# Fitting a nanobody to a Listeriaceae HD domain protein

Let's begin with a phenylalanine, the very last residue of our target sequence. It sits on a short tail beyond a helix, and the starting nanobody surrounds it with side chains from its framework and its binding loops, the CDRs. The target is an HD/PDEase domain-containing protein from Listeriaceae.

Here is the target: MDNQMLDKAKVYIQKKFADEKTGHDWYHIDRVYKMAVFLQSKEGGNLMLIKMAALFHDFADSKLNSDPTQAGQVMEDWFRSHGLTEDEVQNISSIIENVSFSHGKSKQAKLDVESKIVQDADRLDAIGAIGIARCFTYGGVKGRYIYNLKNMEGSSIQHFYDKLLLIKDKIQTDTARPIAHTRHEALVSFLNTLENECNIQF

And here is the starting nanobody: QVQLQESGGGLVQPGGSLRLSCIASGRTDLIAVMGWFRQVPGKERTFVSGIKLSGDRTYYVNSVKGRFTISRDRAKNTVYLQMNSLKPEDTAVYYCAARILFREEIYWGQGTQVTVSS

A model of the two together, with the target as the first chain:
């Protein structure tokens, strides 16, 4: 893997995600990529594997693909056609699977450092100011209420409780933890401000 | 999960004072409002006072305005009710209450007895 192949990968991913409006667009991938590179600079790990896994982490996502298995095969074929060895293909695919499977039975305490880095980079983009914006963007696409005290399950605020407020406790790397803490506080501050604007009391 | 522990109840003469305390533990970062309700045997719990933890806005039922003061200590996760000029009709079990941001469920303490008797 070299910088010329990486540039081709960026162009390919930019093209694939050009029309995504669900909060899983190129700019999400770009933020995850940049965060993963930053985390790697402090945590170590194979930088080119991390870069490639970050670029492709949503490629076969079930929310974005009718056939995630076929999408995964298309991704691996792209790697092989651009000169990646079978070991490199399997290493990148394993990291992506670990990121996609992050909400399985438990945290993967035995994840390699590359998987932890990409997973944390992706999790960080789900919280903080950008995570709030993404939550309501996705909720709007899905026809959710902002909030509805009689139907919280149909609201974007319920997603805070179902996922976003839990993310700081799932962070794996030491470098990401203080960032997650700051972004978590932004979630809580937003909820407080919003409830005050809604004038919700006892 | 939020847990609430009251203290400070007791027996006092009319015109006297008591200070109730309520310590919150658990997921305290998500509490929107804390306060007190009171209950006389055979009747439903009624609102006494509350404080929104964002911005410290306070609320009182009319019958206690000017006599009761709600406040908090952020460092201790504690809310206080200073009850002055107590009357026999203030006699009740006082319950600490908390509500979570954008939720309807109220978390309750175990209650503390306040008795105002000559």
């Amino acid at each position: 893997m070299d910088n010329q192949m990486l540039d081709k990968a960026k162009v390919y991913i930019q093209k694939k995600f050009a029309d995504e409006k669900t909060g899983h667009d190129w700019y999400h991938i770009d933020r995850v990529y940049k965060m993963a590179v930053f985390l790697q600079s402090k945590e170590g790990g194979n930088l080119m594997l991390i870069k490639m896994a970050a670029l492709f982490h949503d490629f076969a996502d079930s929310k974005l693909n009718s056939d995630p298995t076929q999408a995964g095969q298309v991704m691996e074929d792209w790697f092989r056609s651009h000169g990646l060895t079978e070991d490199e293909v399997q290493n990148i695919s394993s990291i992506i699977e670990n990121v996609s499977f992050s909400h399985g039975k438990s945290k993967q305490a035995k994840l390699d450092v590359e998987s932890k880095i990409v997973q944390d980079a992706d999790r960080l983009d789900a919280i903080g100011a950008i995570g709030i914006a993404r939550c309501f963007t996705y909720g709007g696409v899905k026809g959710r209420y902002i909030y509805n005290l009689k139907n919280m399950e149909g609201s974007s605020i319920q997603h805070f409780y179902d996922k976003l407020l839990l993310i700081k406790d799932k962070i794996q790397t030491d470098t990401a933890r203080p960032i997650a803490h700051t972004r978590h506080e932004a979630l809580v501050s937003f909820l407080n401000t919003l409830e005050n604007e809604c004038n919700i009391q006892f | 999960q939020v847990q609430l522990q009251e203290s400070g109840g007791g027996l006092v003469q009319p015109g006297g004072s008591l200070r109730l305390s309520c310590i919150a533990s658990g997921r305290t970062d998500l509490i929107a409002v804390m306060g007190w309700f009171r209950q006389v045997p055979g009747k439903e719990r009624t609102f006494v006072s509350g404080i929104k933890l964002s911005g410290d806005r306070t609320y009182y039922v009319n019958s206690v305005k000017g006599r009761f003061t709600i406040s908090r200590d952020r460092a201790k996760n504690t809310v206080y009710l200073q009850m002055n000029s107590l009357k026999p009709e203030d006699t009740a079990v006082y319950y600490c209450a908390a509500r979570i941001l954008f939720r309807e469920e109220i978390y309750w303490g175990q209650g503390t007895q306040v008795t105002v008797s000559s």

That phenylalanine is target Phe202. Nearby, the binder's CDR3 lies against helices carrying target Tyr161 and Glu195. Numbering runs sequentially along each chain, without an antibody scheme. However believable they look, all the structures and binding effects here are computed, and none is measured. Each design adds substitutions to the best binder so far, which we'll call the template, and is compared with it.

## 1. Positions 27 and 29

We start in CDR1, with arginine 27 to asparagine and aspartate 29 to glutamine. The design ranks about the same, so the template stays. Gln29 keeps the hydrogen bond that aspartate makes to target His184, while Asn27 gives up only a glancing contact with target Leu165. Neither original charge seems essential.

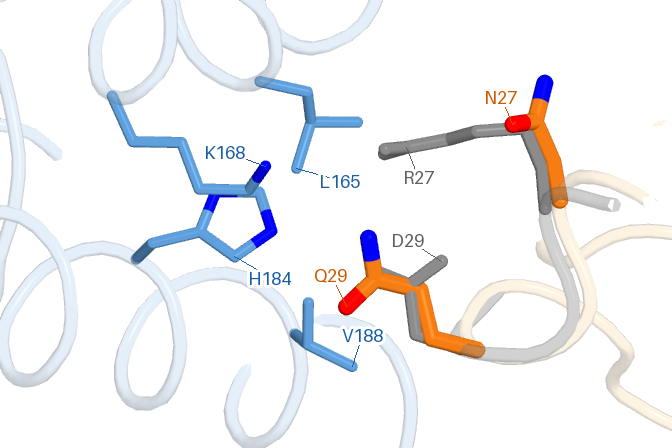
Arginine 27 to asparagine and aspartate 29 to glutamine near target Leu165 and His184, with old side chains gray, new ones orange and target residues blue. Only one of the repeated predictions is pictured each time, with dashes for its possible hydrogen bonds; the text follows the consensus of the predictions, so the two can differ.

## 2. Positions 52 and 104

Next come lysine 52 to arginine in CDR2 and glutamate 104 to proline in CDR3. This design ranks better and becomes the template. Arg52 does what lysine does, forming a salt bridge to target Glu195 and hydrogen bonds to target Asn196 and the Ile200 backbone. Where Glu104 only grazes target Leu149, Pro104 rests against target Met152. A nonpolar ring may suit that patch and steady the loop, though we can't separate the substitutions.

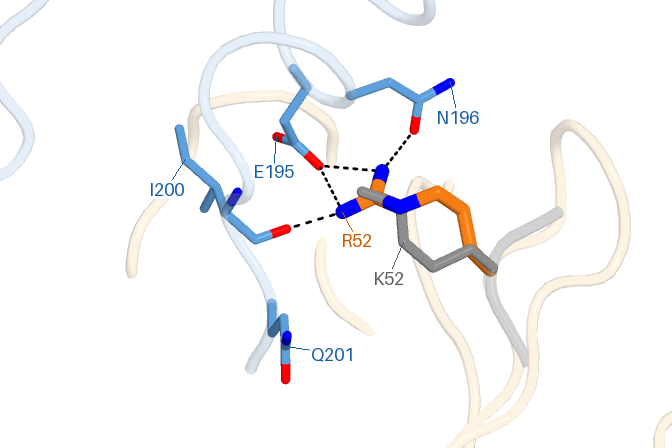
Lysine 52 to arginine, beside target Glu195, Asn196 and Ile200.

## 3. Positions 54 and 99

Serine 54 to histidine in CDR2, with arginine 99 to threonine in CDR3, is predicted to weaken binding greatly. His54 meets target Asn192 as serine does. Thr99 still touches target Phe202, but loses arginine's salt bridge to Glu195 and its hydrogen bonds to the target backbone at Ile200 and Gln201. A short, neutral side chain probably cannot tie helix and tail together.

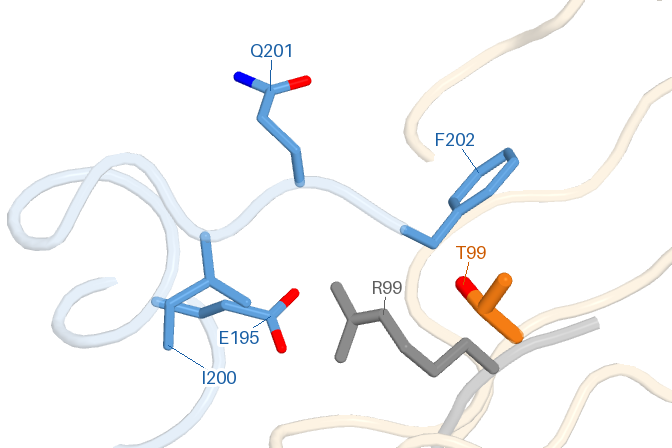
Arginine 99 to threonine, with target Glu195, Ile200, Gln201 and Phe202.

## 4. Positions 33 and 101

Now take valine 33 to threonine in CDR1 and leucine 101 to tryptophan in CDR3. The pair ranks worse. Trp101 keeps leucine's contacts, reaches target Val188 and adds a hydrogen bond to target Asn192, yet binder Arg99 loses its bond to the target's Gln201 backbone. Thr33 stays against target Phe202, now with a polar group. Either the bulky ring or that hydroxyl could outweigh the added contacts.

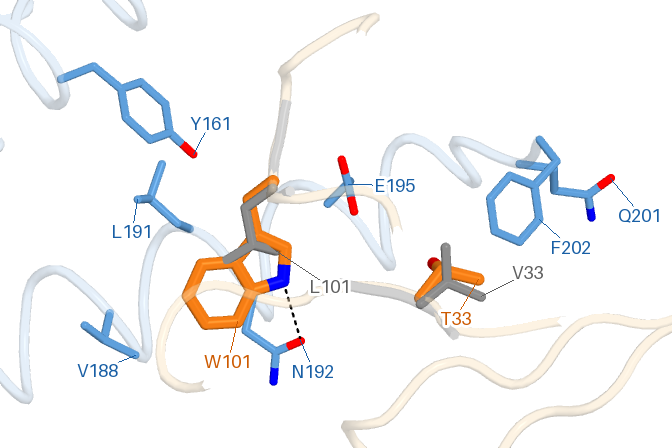
Valine 33 to threonine and leucine 101 to tryptophan, among target Val188, Asn192 and Phe202.

## 5. Positions 56 and 102

Aspartate 56 to glycine in CDR2 and phenylalanine 102 to methionine in CDR3 are together predicted to be advantageous, and both enter the template. Position 56 has no lasting target contact either way. Met102 lets go of target Ile157, Leu191 and Cys198, but stays among Tyr147, Leu194 and Ile200 and keeps the backbone hydrogen bond to Glu195. Meanwhile binder Ala32, Arg99 and Pro104 gain packing against target Glu195, Ile200 and Leu149, respectively. Perhaps added flexibility at either site lets the loops settle closer.

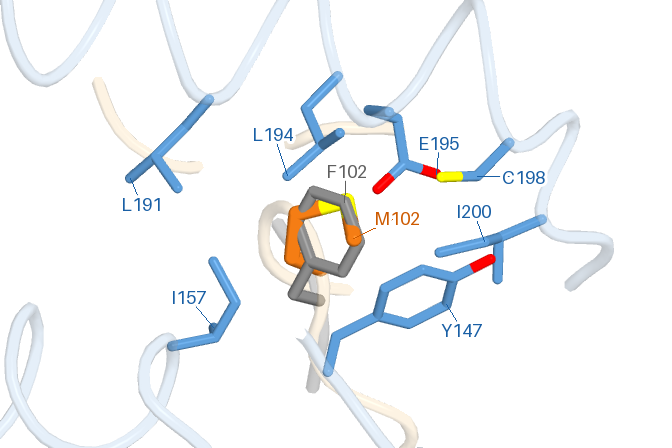
Phenylalanine 102 to methionine, among target Tyr147, Ile157, Leu194 and Ile200.

## 6. Positions 52 and 103

Here we have arginine 52 to lysine and, in CDR3, arginine 103 to leucine. The pair is predicted to be tolerated, ranking level with the template, which stays. Lys52 only brushes target Glu195 and Ile200, without arginine's salt bridge or hydrogen bond. Leu103 loses a hydrogen bond to target Gln158 but still lies against Met152 and Tyr161. The contacts don't explain why these losses cost so little.

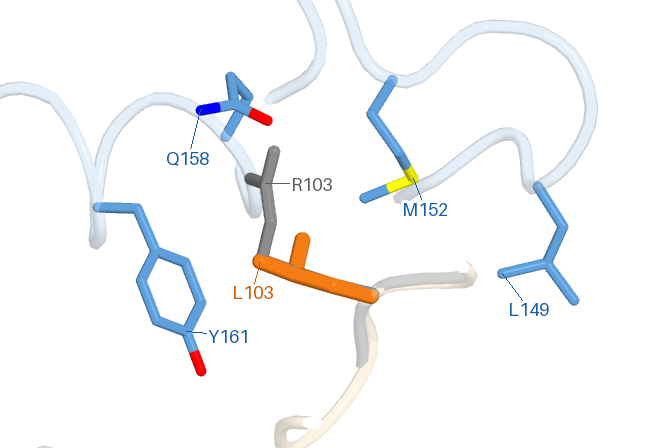
Arginine 103 to leucine, beside target Met152, Gln158 and Tyr161.

## 7. Positions 54, 57 and 100

This design combines serine 54 to alanine and arginine 57 to threonine in CDR2 with isoleucine 100 to leucine in CDR3. It ranks better, and all three are carried forward. Position 54 still just skims target Asn192, and position 57 has no steady partner before or after. Leu100 actually touches target Tyr161 more lightly than isoleucine does. So the contacts offer no clear reason for the gain.

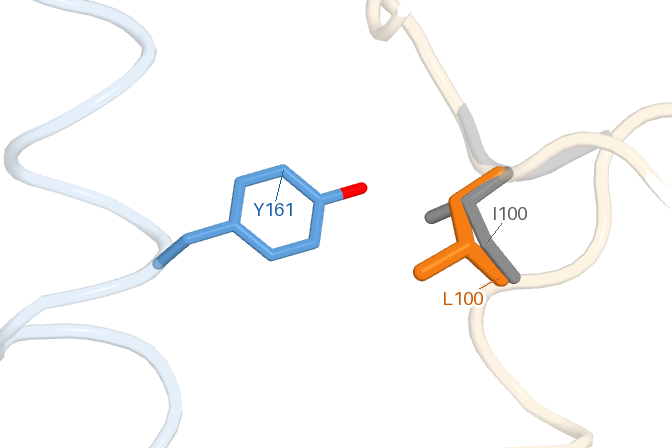
Isoleucine 100 to leucine, next to target Tyr161.

## 8. Positions 101 and 106

Within CDR3, leucine 101 to valine and isoleucine 106 to leucine are predicted to weaken binding. Val101 keeps the same target partners, Tyr161, Leu191, Asn192 and Glu195. Leu106, however, nearly leaves target Phe202, and binder Ala97 loses its contact with that residue. Even conservative substitutions may loosen the fit around the ring, although the shorter valine could also contribute.

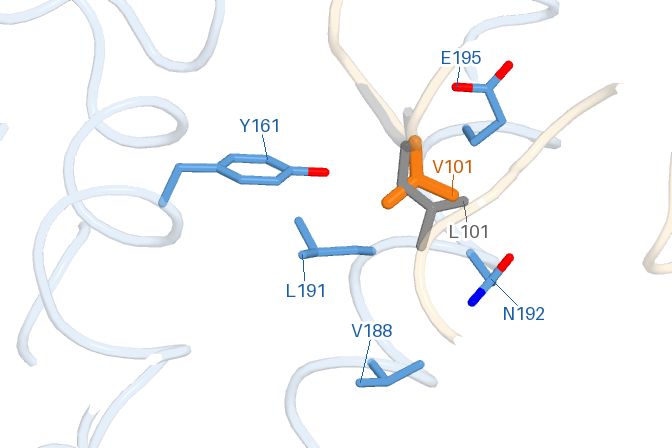
Leucine 101 to valine, with target Tyr161, Leu191, Asn192 and Glu195.

## 9. Positions 103 and 104

With arginine 103 to leucine and proline 104 to leucine, the design ranks worse. Leu103 again gives up the hydrogen bond to target Gln158. Leu104 keeps target Leu149 but loses Met152, and binder Ile106 comes away from target Phe202. Since Leu103 is tolerated in design 6, suspicion falls on removing the proline, whose shape may matter beyond its being nonpolar.

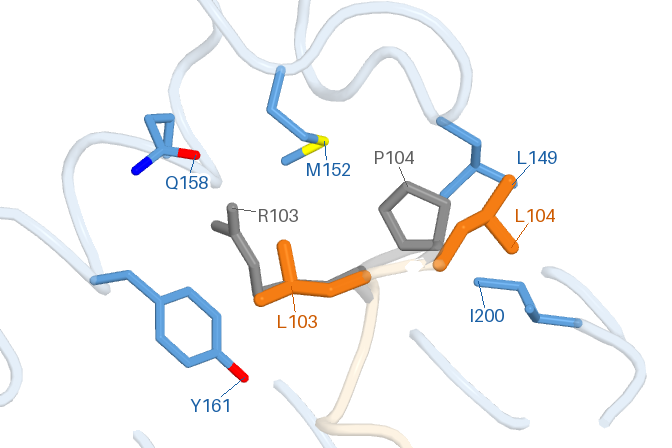
Arginine 103 to leucine and proline 104 to leucine, near target Leu149, Met152, Gln158 and Tyr161.

## 10. Positions 54 and 104

What about alanine 54 to leucine with proline 104 to alanine? The combination is predicted to be damaging. Leu54 makes fuller contact with target Asn192, but Ala104 loses target Met152 and scarcely reaches Leu149. That again fits a preference for proline, without clearing the larger residue at 54.

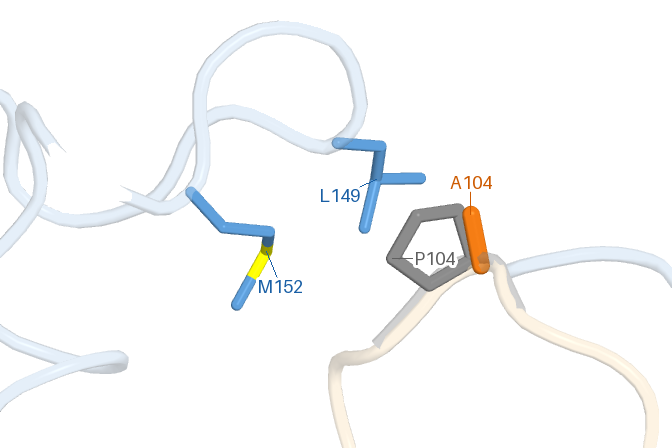
Proline 104 to alanine, beside target Leu149 and Met152.

## 11. Positions 29 and 99

Aspartate 29 to tryptophan plus arginine 99 to lysine ranks worse. Trp29 turns a faint contact with target Val188 into real packing. Lys99 preserves the salt bridge to target Glu195, but not the hydrogen bonds to the Ile200 and Gln201 backbone. Charge alone seems insufficient here: arginine's broad guanidinium group can donate hydrogen bonds across a wider span than lysine's amine.

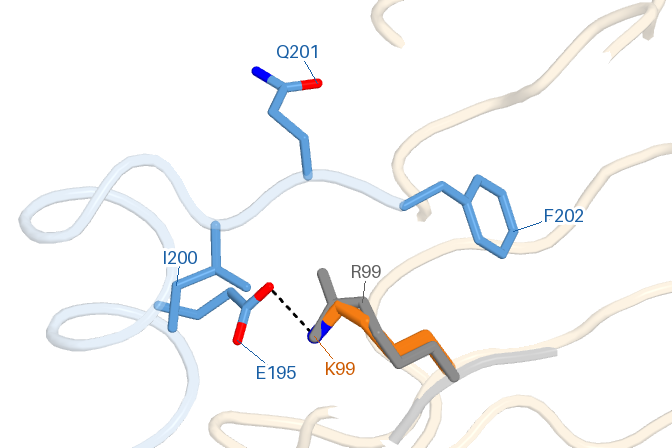
Arginine 99 to lysine, with target Glu195, Ile200, Gln201 and Phe202.

## 12. Positions 100 and 102

Next are leucine 100 to tyrosine and methionine 102 to serine. The design ranks far worse. No reliable arrangement of the complex emerges, so we have no new contacts to read. In the template, Met102 sits in a pocket lined by target Tyr147, Leu194, Cys198 and Ile200. A small polar serine would plausibly leave it unfilled, and the tyrosine may add trouble of its own.

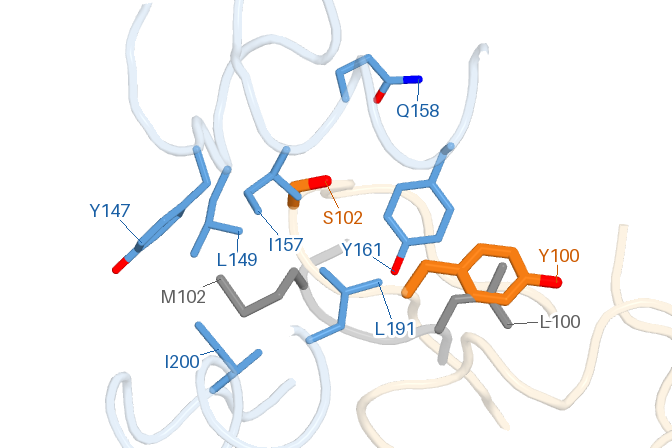
Leucine 100 to tyrosine and methionine 102 to serine, drawn with target Tyr147, Tyr161 and Ile200.

## 13. Positions 102 and 105

Methionine 102 to phenylalanine, with glutamate 105 to proline in CDR3, is predicted to be severely damaging. Phe102 occupies the pocket and regains target Ile157 and Leu191, while binder Ala32 and Arg99 lose the packing gained in design 5. Position 105 has no stable target contact in either form. Because earlier templates accommodate phenylalanine, the size of the drop suggests that Pro105 may also strain the loop.

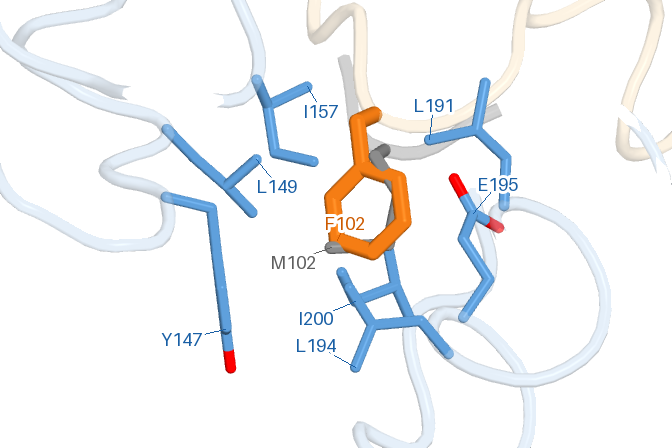
Methionine 102 to phenylalanine, among target Tyr147, Ile157, Leu191 and Leu194.

## 14. Positions 32 and 97

Now consider alanine 32 to tyrosine in CDR1 and alanine 97 to valine in CDR3. Together they rank far worse. Tyr32 stays on target Glu195 and adds a hydrogen bond to Asn196, and Val97 stays on target Phe202. But binder Arg52 loses its links to target Glu195 and Ile200, and binder Arg99 its bond to target Gln201. The extra bulk probably displaces these arginines.

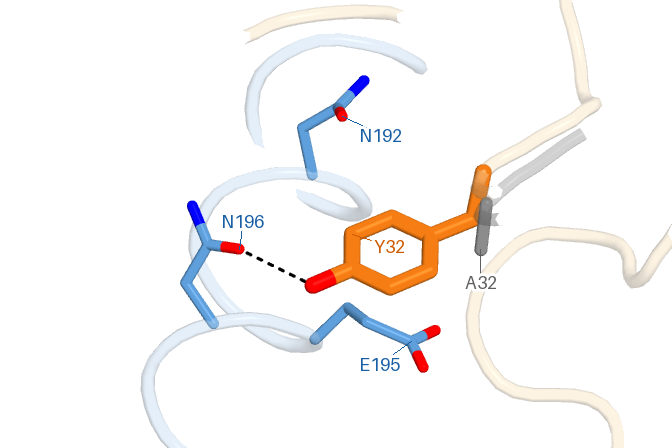
Alanine 32 to tyrosine, near target Asn192, Glu195 and Asn196.

## 15. Positions 27, 35 and 102

Arginine 27 to aspartate and glycine 35 to serine in CDR1 arrive with methionine 102 to lysine. The set is predicted to weaken binding sharply, and the nanobody docks differently. Asp27 and Lys102 make no lasting target contact, and position 35 trades a light touch on target Phe202 for one on target Thr69. Burying a charge in the methionine's pocket is likely costly, though serine might also crowd Phe202.

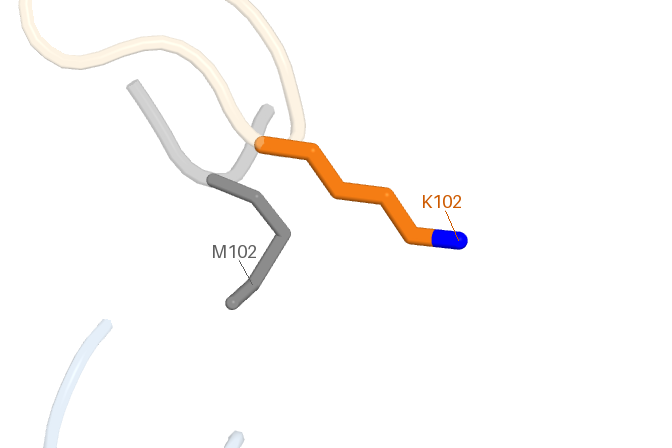
Methionine 102 to lysine, with the old binder laid onto the new pose and no target residue near enough to draw.

## 16. Positions 99 and 103

With arginine 99 to methionine and arginine 103 to leucine, the design ranks far worse. Met99 lies against target Gln201 and Phe202, but the salt bridge and the hydrogen bonds to the tail are gone. Leu103 loses target Gln158, just as in the tolerated design 6. Position 99 is therefore the likelier cause, where length apparently cannot replace polar chemistry.

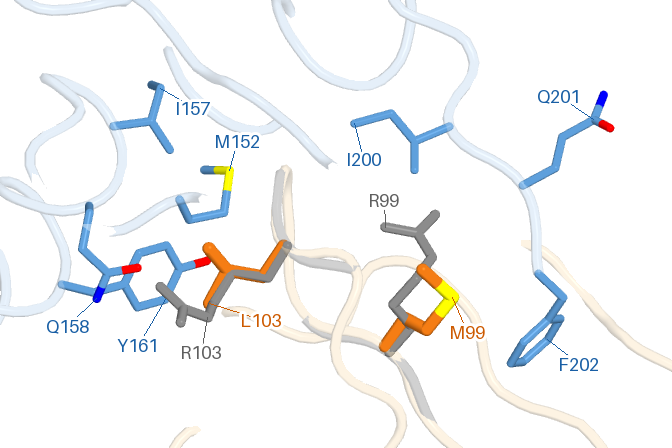
Arginine 99 to methionine and arginine 103 to leucine, with target Gln158, Tyr161, Gln201 and Phe202.

## 17. Positions 104 and 105

Proline 104 to glutamate and glutamate 105 to proline swap two neighbours, a move predicted to be highly damaging. Glu104 keeps target Leu149 but loses Met152, which Pro105 only grazes. Both designs containing Pro105 fall a long way, suggesting that it matters exactly where the backbone is constrained, though neither tests that substitution alone.

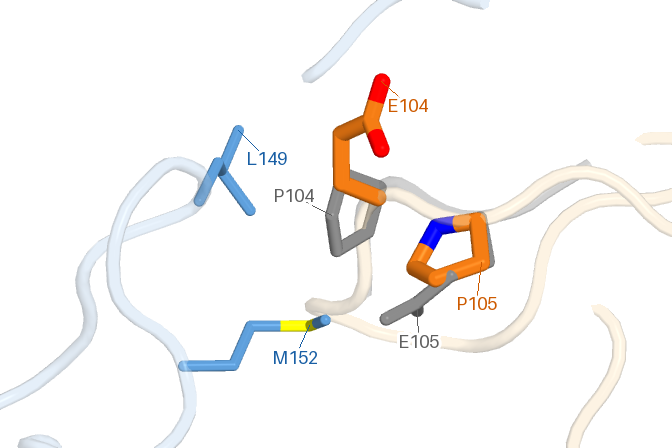
Proline 104 to glutamate and glutamate 105 to proline, beside target Leu149 and Met152.

## What this target wants

The best overall is design 7, which ranks far better than the start and has a confidently predicted interface. It carries Arg52, Ala54, Gly56, Thr57, Leu100, Met102 and Pro104.

Here is its sequence: QVQLQESGGGLVQPGGSLRLSCIASGRTDLIAVMGWFRQVPGKERTFVSGIRLAGGTTYYVNSVKGRFTISRDRAKNTVYLQMNSLKPEDTAVYYCAARLLMRPEIYWGQGTQVTVSS

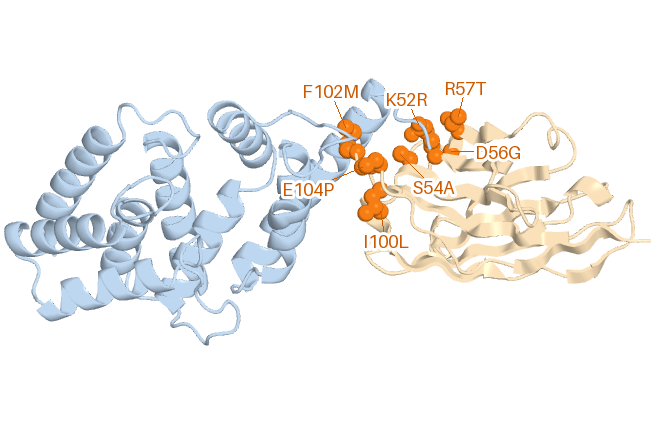
The whole final complex, with the target pale blue, the binder pale orange and side chains that differ from the start as orange spheres.

So what do we take away, remembering that the substitutions always come in groups? The predictions favor an interface carried by CDR3. They favor arginine at binder position 99, joining target Glu195 to the tail's backbone, and a large nonpolar residue at 102, methionine in the best design, for the pocket around target Tyr147 and Leu194. They favor leucine at 101 against the helix and proline at 104 against target Leu149 and Met152. Around target Phe202, they favor keeping the nonpolar cradle of binder Val33, Phe37, Phe47, Ala97 and Ile106.

Binder positions 27, 29, 52 and 103 appear to allow some variation. The predictions argue against replacing Arg99 or Pro104, putting a small polar or charged residue at 102, placing proline at 105, and enlarging the alanines at 32 and 97 together, even when the bigger side chains bring a new contact.